A binder for this site on the bleomycin resistance protein from Algihabitans faces two kinds of chemistry side by side: loops rich in acidic residues and proline, and strands that expose hydrophobic side chains and backbone hydrogen-bonding groups. The binder here is a nanobody (VHH). All structures and binding effects below come from a model, and none has been measured.

Target sequence: MTAIDRPDYPDPDYACPVLPSLDVDETEAWFATLGFATLGRWEGYLMLGRGPLELHFWSCQDRAICEASGAYLQVGDVAAYDAAWRPLIEAPARIGPLEEKPWGMREFTLWDPHGNLFRVGTPAQAA

Starting nanobody: EVQLVESGGGVVQPGGSLRLSCVASRIRKKSRKMAWYRQTPGNQRDWLATIFYNGMAGYADSVKGRFTVSRDNAKNTVYLQMNSLRPEDTALYYCRDGRSGYWGQGTLVTVSS

The two are predicted to dock like this:
């Protein structure tokens, strides 16, 4: 039995944001433009991945819940993400400027079409 | 770095079967999830199925009941059993490692009478 014994257990544990979506079809298509691939889809539930980034979405009918939800994406190279994603963002999605923040991160803010807030950041380099 | 090699594609008549394989190399640890996709020219890759490390699987509606995904964790290999093939299943088939996001080069399946 090459069972689920621990010597060959999969990658270390990790957490994934589970976020609301007003329309999982629209969420799937929009994130695909940002390079996410669908990892799974069930009624009312969507799993997306882009390298180590994994996001899940549940079907929600309340925009206020979407607008109160979000996640932080800590990435290795925020400038690369900014360059790749910024040209692709159009209303109703939004993207804020890439800035060095007082708390030591270089980051930008991204809103998906339903209002979920994503902060994308990398530690700032010391000057 | 992960490298994925799909194989098992070929030409088959409608109603026939094929079994595809995807071998992952250069991975020290077993993948938590692997997925199959297919692509026709000019279109995006369509998600077909995902299999988790424990053998649980999910399928797109278009292939439920006809396709079965399975895995051999010891060999770091994932399989796609395709039954009752139709001409619209003709495509380049890819596997993908969920965590690394790497794709294989694809294996061609042609369903024609």
């Amino acid at each position: 039995m090459t069972a689920i014994d621990r010597p060959d257990y999969p990658d270390p544990d990790y957490a994934c944001p589970v976020l609301p979506s007003l329309d999982v079809d629209e969420t799937e298509a929009w994130f695909a433009t940002l390079g996410f691939a669908t990892l799974g889809r069930w009624e009312g539930y969507l799993m997306l991945g882009r390298g180590p980034l994994e996001l899940h979405f549940w079907s929600c009918q309340d925009r206020a819940i979407c607008e109160a939800s979000g996640a932080y994406l800590q990435v290795g190279d925020v400038a690369a993400y900014d360059a790749a994603w910024r040209p692709l963002i159009e209303a109703p999605a939004r993207i804020g400027p890439l800035e060095e923040k007082p708390w030591g991160m270089r980051e930008f803010t991204l809103w998906d079409p339903h209002g979920n807030l994503f902060r994308v950041g990398t530690p700032a380099q010391a000057a | 770095e992960v490298q994925l090699v799909e194989s098992g594609g070929g030409v088959v008549q409608p109603g026939g079967s094929l079994r595809l394989s995807c071998v992952a190399s250069r991975i020290r640890k077993k993948s938590r999830k692997m997925a199959w996709y297919r692509q026709t020219p000019g279109n995006q890759r369509d998600w077909l199925a995902t299999i988790f490390y424990n053998g649980m699987a999910g399928y797109a509606d278009s292939v439920k009941g006809r396709f079965t995904v399975s895995r051999d964790n010891a060999k770091n290999t994932v399989y796609l059993q395709m039954n009752s093939l139709r001409p619209e299943d003709t495509a380049l088939y890819y596997c993908r490692d969920g965590r690394s996001g790497y794709w294989g080069q694809g294996t061609l399946v042609t369903v024609s009478s």

Numbering is sequential along each chain, not by an antibody scheme, and residues are the binder's unless assigned to the target. At the start, Arg32 and Lys33 in CDR1 form salt bridges with target Asp13 and Glu54, respectively. Framework Tyr37 and Trp47, with Thr50 and Phe52 in CDR2, lie along the target strand from Thr38 to Trp42, while Arg99 in CDR3 reaches target Tyr14 and Pro52. Each step applies its swaps to the working design, the best so far, and is judged against it.

Step 1, Phe52Ile + Gly98Asn, is predicted to weaken binding greatly. Phe52 rests against target Trp42 and Met47, and Gly98 in CDR3 grazes target Leu39 and Gly51. The variant cannot be placed reliably, so a lost aromatic ring and crowding at the glycine both remain possible causes.

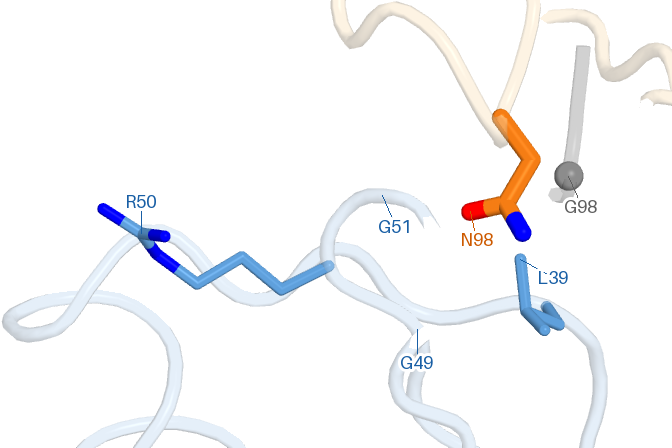
Gly98Asn near target Leu39, Gly49 and Gly51, with the old side chain in gray, the new one in orange and target residues in blue. Only one of the repeated predictions is pictured each time, with dashes for its possible hydrogen bonds; only those that persist from model to model count as bonds in the text.

In step 2, Lys33Asn brings a large predicted loss. Besides pairing with target Glu54, the lysine hydrogen-bonds to target Tyr14 and lies against target Leu39 and Met47. No dependable complex emerges with asparagine, which is probably too short and polar to replace those contacts and has no charge to offer.

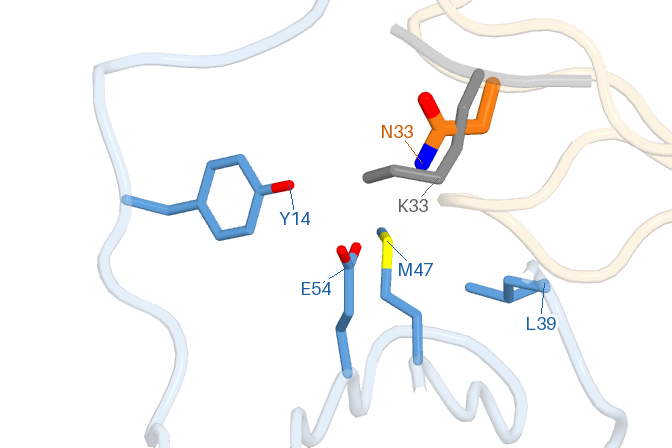
Lys33Asn among target Tyr14, Leu39, Met47 and Glu54.

Step 3, Gly58Asn, is predicted to strengthen binding. This CDR2 glycine only brushes target Trp42, whereas asparagine packs against the ring and hydrogen-bonds to the backbone of target Arg41. That apparently outweighs the contacts lost between Lys30 and target Asp8 and between Lys33 and target Leu39. Asn58 joins the working design.

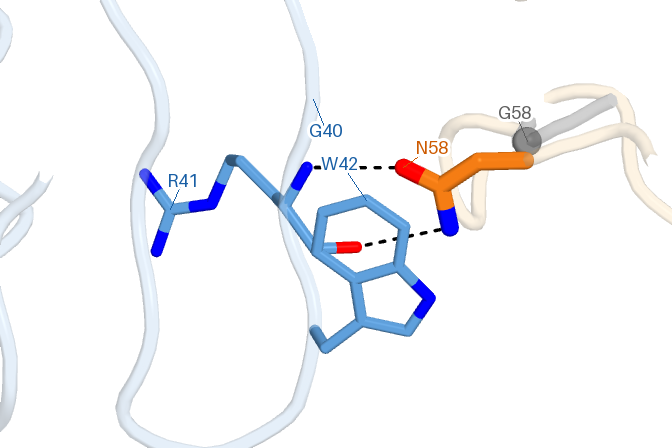
Gly58Asn beside target Gly40, Arg41 and Trp42.

Tyr53Trp, in step 4, leaves predicted binding about the same. Tyr53 in CDR2 has no lasting contact in the working design, and the larger ring reaches target Pro10. Lys33 regains target Leu39, but Lys30 loses a backbone hydrogen bond with target Asp11. The changes may cancel, and tyrosine stays.

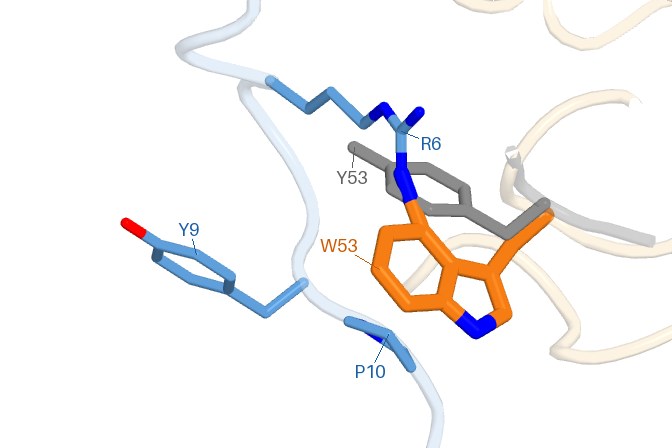
Tyr53Trp with target Arg6, Tyr9 and Pro10.

Step 5, Phe52Asn + Asn58Arg, comes out far behind in the prediction. Both original residues lean on target Trp42, and Asn58 also bonds to the strand's backbone. Disturbing that patch is a plausible cause, but the variant's position is too uncertain to show it.

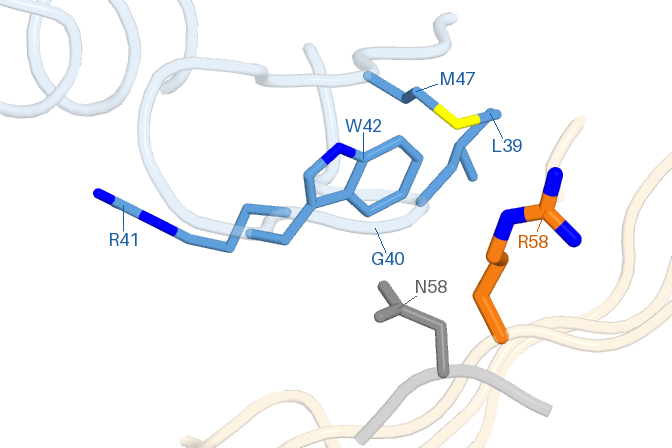
Asn58Arg near target Leu39 through Trp42 and Met47.

With Arg32Trp + Tyr53Leu + Gly101Asn, step 6 gives a poorer predicted binder. Arg32 pairs with target Asp13 and contacts target Asp11 and Tyr14, while neither Trp32 nor Leu53 finds a steady partner. Asn101 in CDR3 adds a hydrogen bond to the backbone of target Gly51, seemingly too little to offset the loosened hold on the acidic loop.

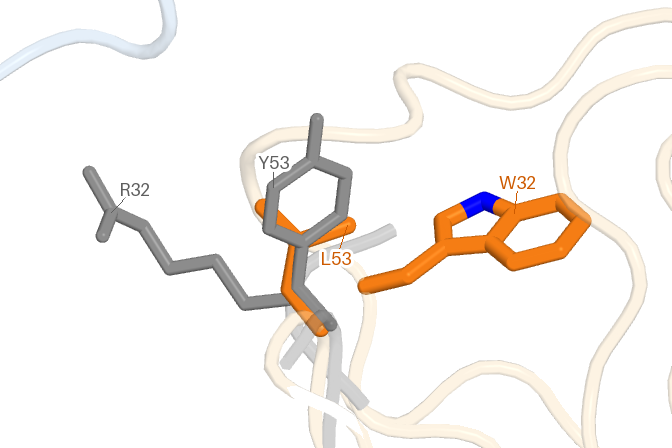
Arg32Trp + Tyr53Leu, with the old binder laid onto the new pose and no target residue near enough to draw.

Step 7, Arg26Leu, is predicted to be tolerated, with no real change. Neither side chain at this CDR1 position engages the target, and the loss of a contact between Lys29 and target Pro10 appears to cost little. The swap is not kept.

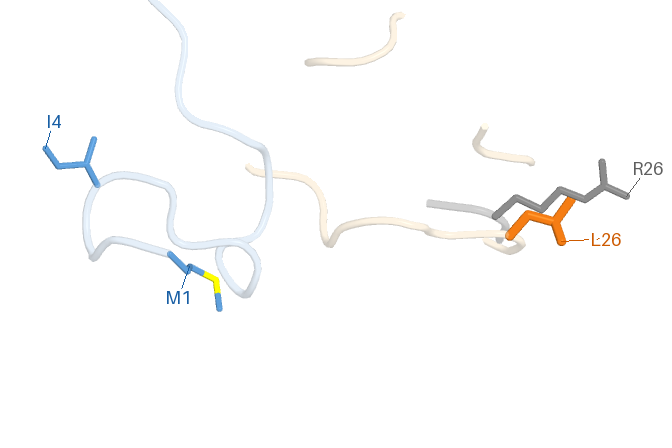
Arg26Leu with target Met1 and Ile4.

In step 8, Asn58Ile is predicted to weaken binding. Isoleucine touches target Gly40 and Trp42, but its side chain cannot hydrogen-bond to the backbone of target Arg41, and Phe52 slips off target Trp42. This suggests that filling the space is not enough and that the amide matters.

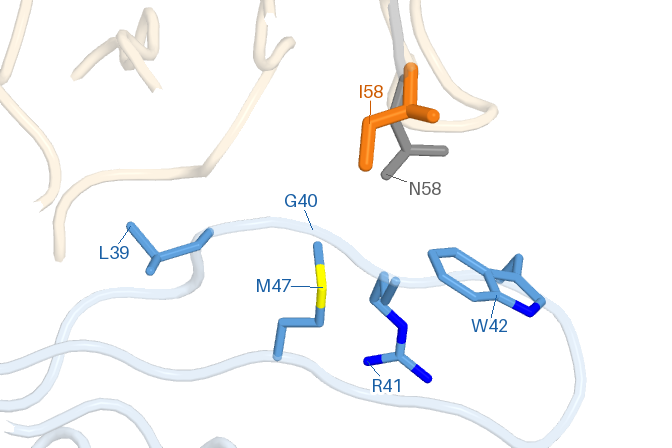
Asn58Ile alongside target Gly40, Arg41 and Trp42.

Step 9, Arg32Ser + Tyr53His, comes out ahead in the prediction. Serine gives up the salt bridge to target Asp13 but hydrogen-bonds to target Asp11, and both new residues settle against target Tyr9 and Pro10. Arg99 also gains a salt bridge with target Glu54. The smaller pair may fit the loop more closely, though their shares cannot be separated. Both are carried forward.

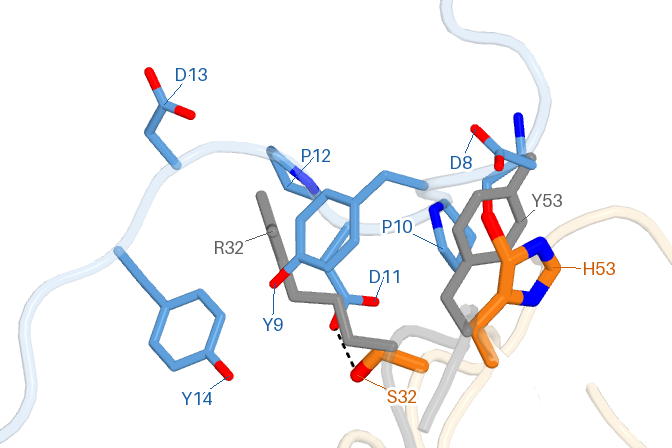
Arg32Ser + Tyr53His beside the target loop from Asp8 to Tyr14.

Ser32Ile + Gly101Asp, in step 10, is a predicted loss. Isoleucine keeps only target Tyr9 of serine's partners, Lys30 and His53 leave target Pro10, and Lys33 loses its bond to target Tyr14. Asp101 comes to rest on target Gly51. The lost contacts cluster around position 32, hinting that a branched nonpolar residue suits it poorly.

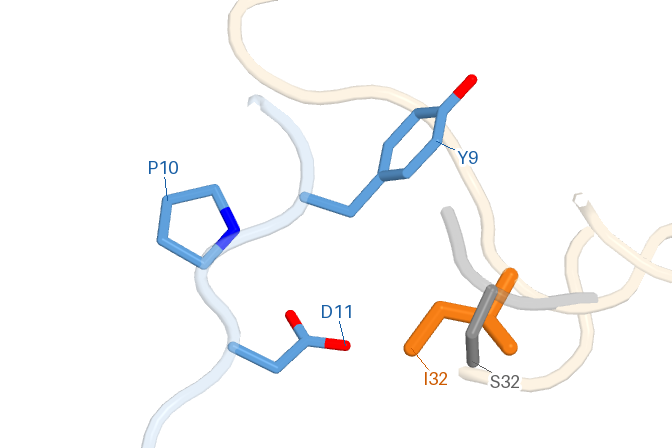
Ser32Ile near target Tyr9, Pro10 and Asp11.

Step 11, Lys33Gln + Phe52His, is predicted to be severely damaging. Glutamine merely skims target Tyr14 and Glu54, where lysine makes a hydrogen bond and a salt bridge, and histidine fails to hold target Trp42 and Met47. A charge pair and a hydrophobic contact vanish together, so either could be responsible.

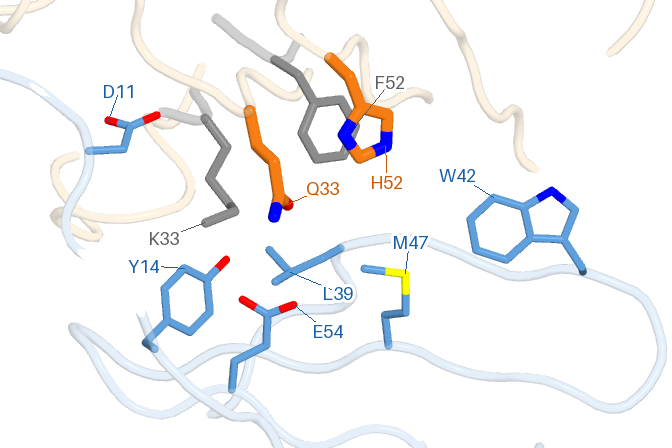
Lys33Gln + Phe52His with target Tyr14, Trp42, Met47 and Glu54.

In step 12, Ser32Lys + Asn58Val + Arg99Asn yields a far poorer predicted binder. The replaced residues make polar contacts across the site: Ser32 with target Asp11, Asn58 with target Arg41, and Arg99 with target Pro52 and Glu54. The model finds no convincing arrangement for the variant, and no single swap can be blamed.

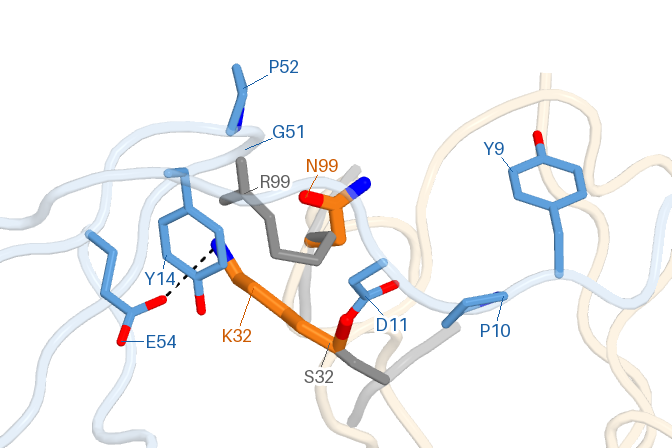
Ser32Lys + Arg99Asn with target Asp11, Tyr14, Pro52 and Glu54.

Step 13, Lys30Ile + Gly98Gln + Gly101Asn, is predicted to weaken binding sharply. Ile30 retains little of lysine's contact with target Pro10. Gln98 and Asn101 do meet target Leu39 and Gly51, respectively, but nearby Arg96 loses target Ala37 and its hydrogen bond to the backbone of target Gly49. Added bulk in CDR3 may displace contacts that are worth more than the new ones.

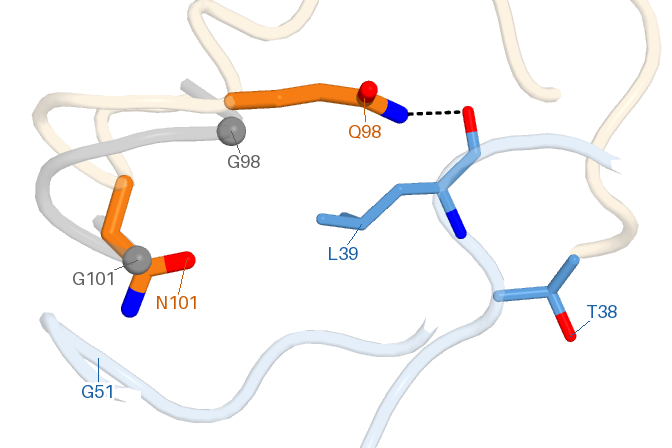
Gly98Gln + Gly101Asn near target Thr38, Leu39 and Gly51.

Asn58Asp + Arg99Tyr puts step 14 far behind in the prediction. Aspartate lacks the hydrogen-bond donor that Asn58 can offer the strand, and tyrosine cannot reproduce the salt bridge from Arg99 to target Glu54. Both also make the binder more negative against an acidic site, a possible cause that no trustworthy pose is available to confirm.

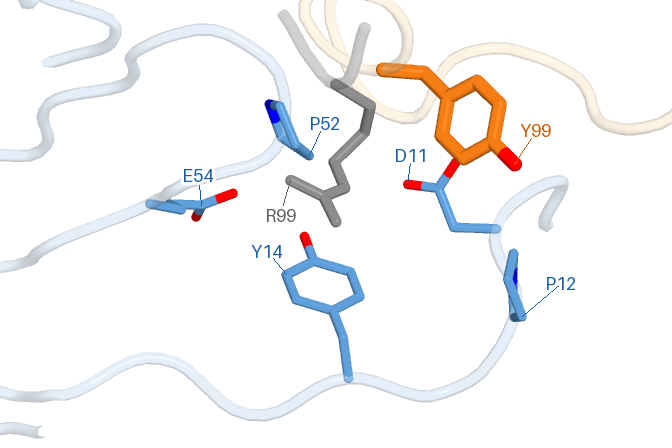
Arg99Tyr, with the variant laid onto the earlier design's pose, near target Asp11, Tyr14, Pro52 and Glu54.

Step 15, Ser32Lys, is predicted to be damaging. Lysine touches target Asp11 but loses serine's hydrogen bond there, along with the packing against target Tyr9 and Pro10. Arg99 also parts from target Glu54. Positive charge alone evidently does not satisfy this acidic loop.

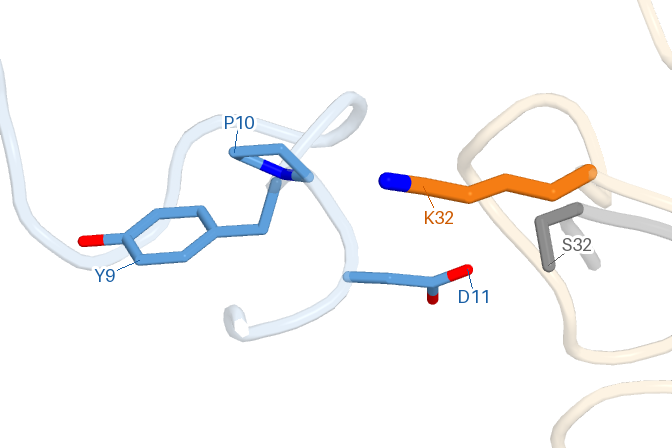
Ser32Lys beside target Tyr9, Pro10 and Asp11.

In step 16, Lys33Leu + Asn58Gly produces a large predicted loss. Leucine cannot make lysine's polar contacts with target Tyr14 and Glu54, and glycine undoes the gain of step 3 at target Arg41 and Trp42. The variant has no well-defined binding mode, perhaps because two anchors go at once.

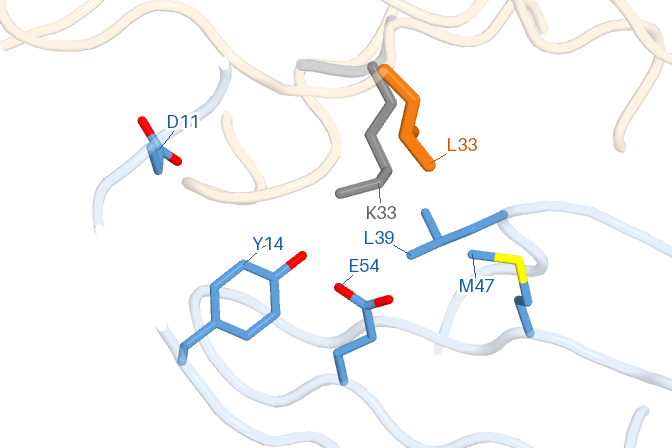
Lys33Leu with target Asp11, Tyr14, Leu39, Met47 and Glu54.

Step 17, Arg28Lys + Ser32Arg + Gly101Asp, is predicted to be advantageous. Arginine reaches farther than serine, restoring the salt bridge to target Asp13, bonding to the backbone of target Asp11 and Pro12, and lying against target Tyr9 and Tyr14. Asp101 sits on target Gly51, which glycine only grazes, and Lys28 in CDR1 makes a faint contact with target Pro10 where Arg28 has no steady one. Arg32 shows the richest contacts, but its effect is not isolated. All three swaps enter the working design.

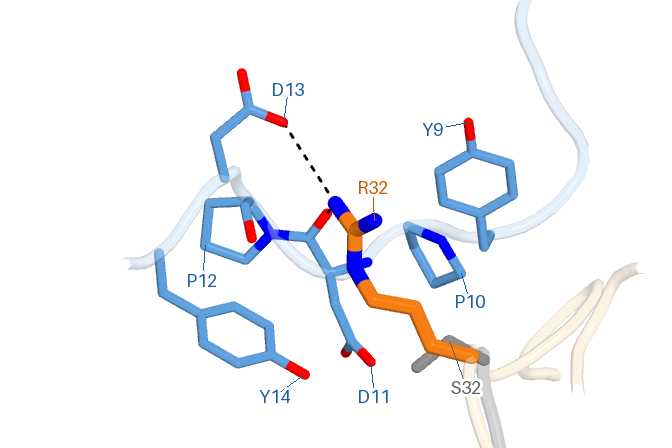
Ser32Arg along the target loop from Tyr9 to Tyr14.

Ser31Thr + Met56Ile, in step 18, comes out behind in the prediction. Thr31 in CDR1 gains only a glancing contact with target Pro10, and position 56 in CDR2 holds nothing before or after. Phe52 loses target Met47 and Arg99 its hydrogen bond to target Pro52, though the local contacts do not explain why.

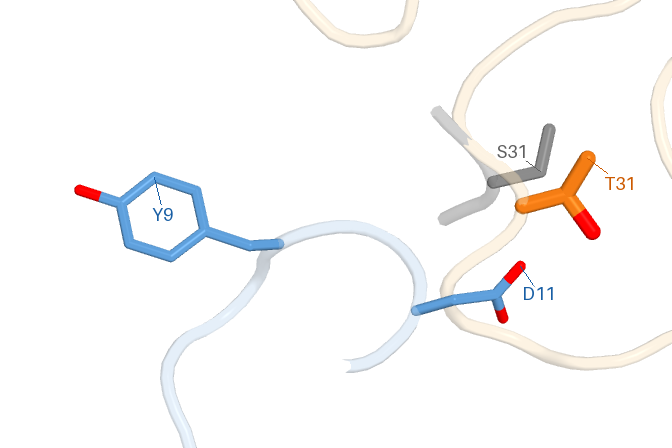
Ser31Thr near target Tyr9 and Asp11.

Step 19, Lys29Arg + Lys33Leu + Ala57Thr, comes out about level in the prediction. Leucine keeps only target Leu39 of the partners of Lys33, and positions 29 and 57 have little or no contact either way. Arg32 now pairs with target Glu54, at the cost of some loop contacts, which may compensate for the missing lysine. Arg32 is also present in step 2, however, so it does not guarantee a rescue. These swaps are not kept.

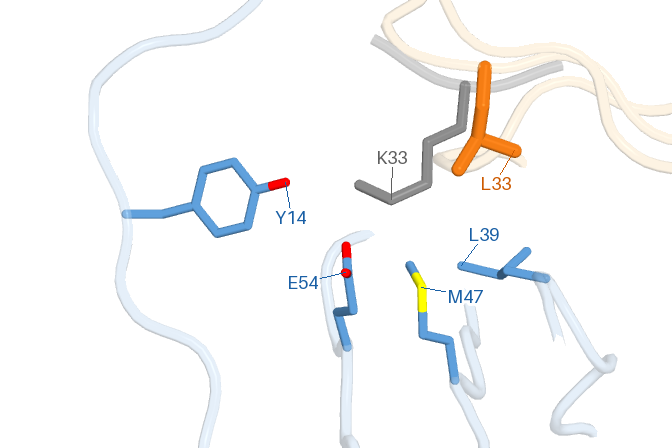
Lys33Leu among target Tyr14, Leu39, Met47 and Glu54.

The best design overall is that of step 17, which differs from the start by Arg28Lys + Tyr53His + Gly58Asn + Gly101Asp, with position 32 back at arginine. It is a far better predicted binder than the starting nanobody, and its modelled interface is moderately confident.

Final nanobody: EVQLVESGGGVVQPGGSLRLSCVASRIKKKSRKMAWYRQTPGNQRDWLATIFHNGMANYADSVKGRFTVSRDNAKNTVYLQMNSLRPEDTALYYCRDGRSDYWGQGTLVTVSS

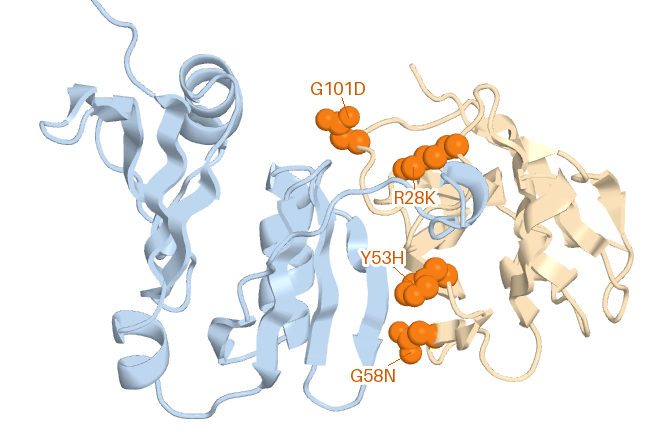
The whole final complex, with the target in pale blue, the binder in pale orange and side chains that differ from the start as orange spheres.

Along the target's strands, the predictions favor aromatic packing combined with hydrogen bonds to exposed backbone. Trp47 covers target Thr38 through Arg41, and Tyr37 and Thr50 bond to that strand, although none of the three is varied. Phe52 meets target Trp42 and Met47, and every variant replacing it does far worse, always with a second swap present. The clearest single gain is Asn58, a compact amide that both packs and hydrogen-bonds, and it outperforms glycine and isoleucine.

At the acidic loops, the predictions favor long positive side chains that also make specific hydrogen bonds: Arg32 toward target Asp13, Lys33 toward target Glu54, and Arg99 between target Asp11, Tyr14 and Pro52. Serine is workable at position 32 alongside His53, whereas lysine is poorer. Replacing Lys33 is tolerated only in the variant where leucine retains some packing and Arg32 takes over the salt bridge. His53, Asp101 and Lys28 belong to favorable combinations but are unproven individually. The predictions argue against leaving target Glu54 without a positive partner, putting bulky nonpolar residues at position 32 and, on the evidence of combined swaps only, replacing Arg99 or enlarging Gly98.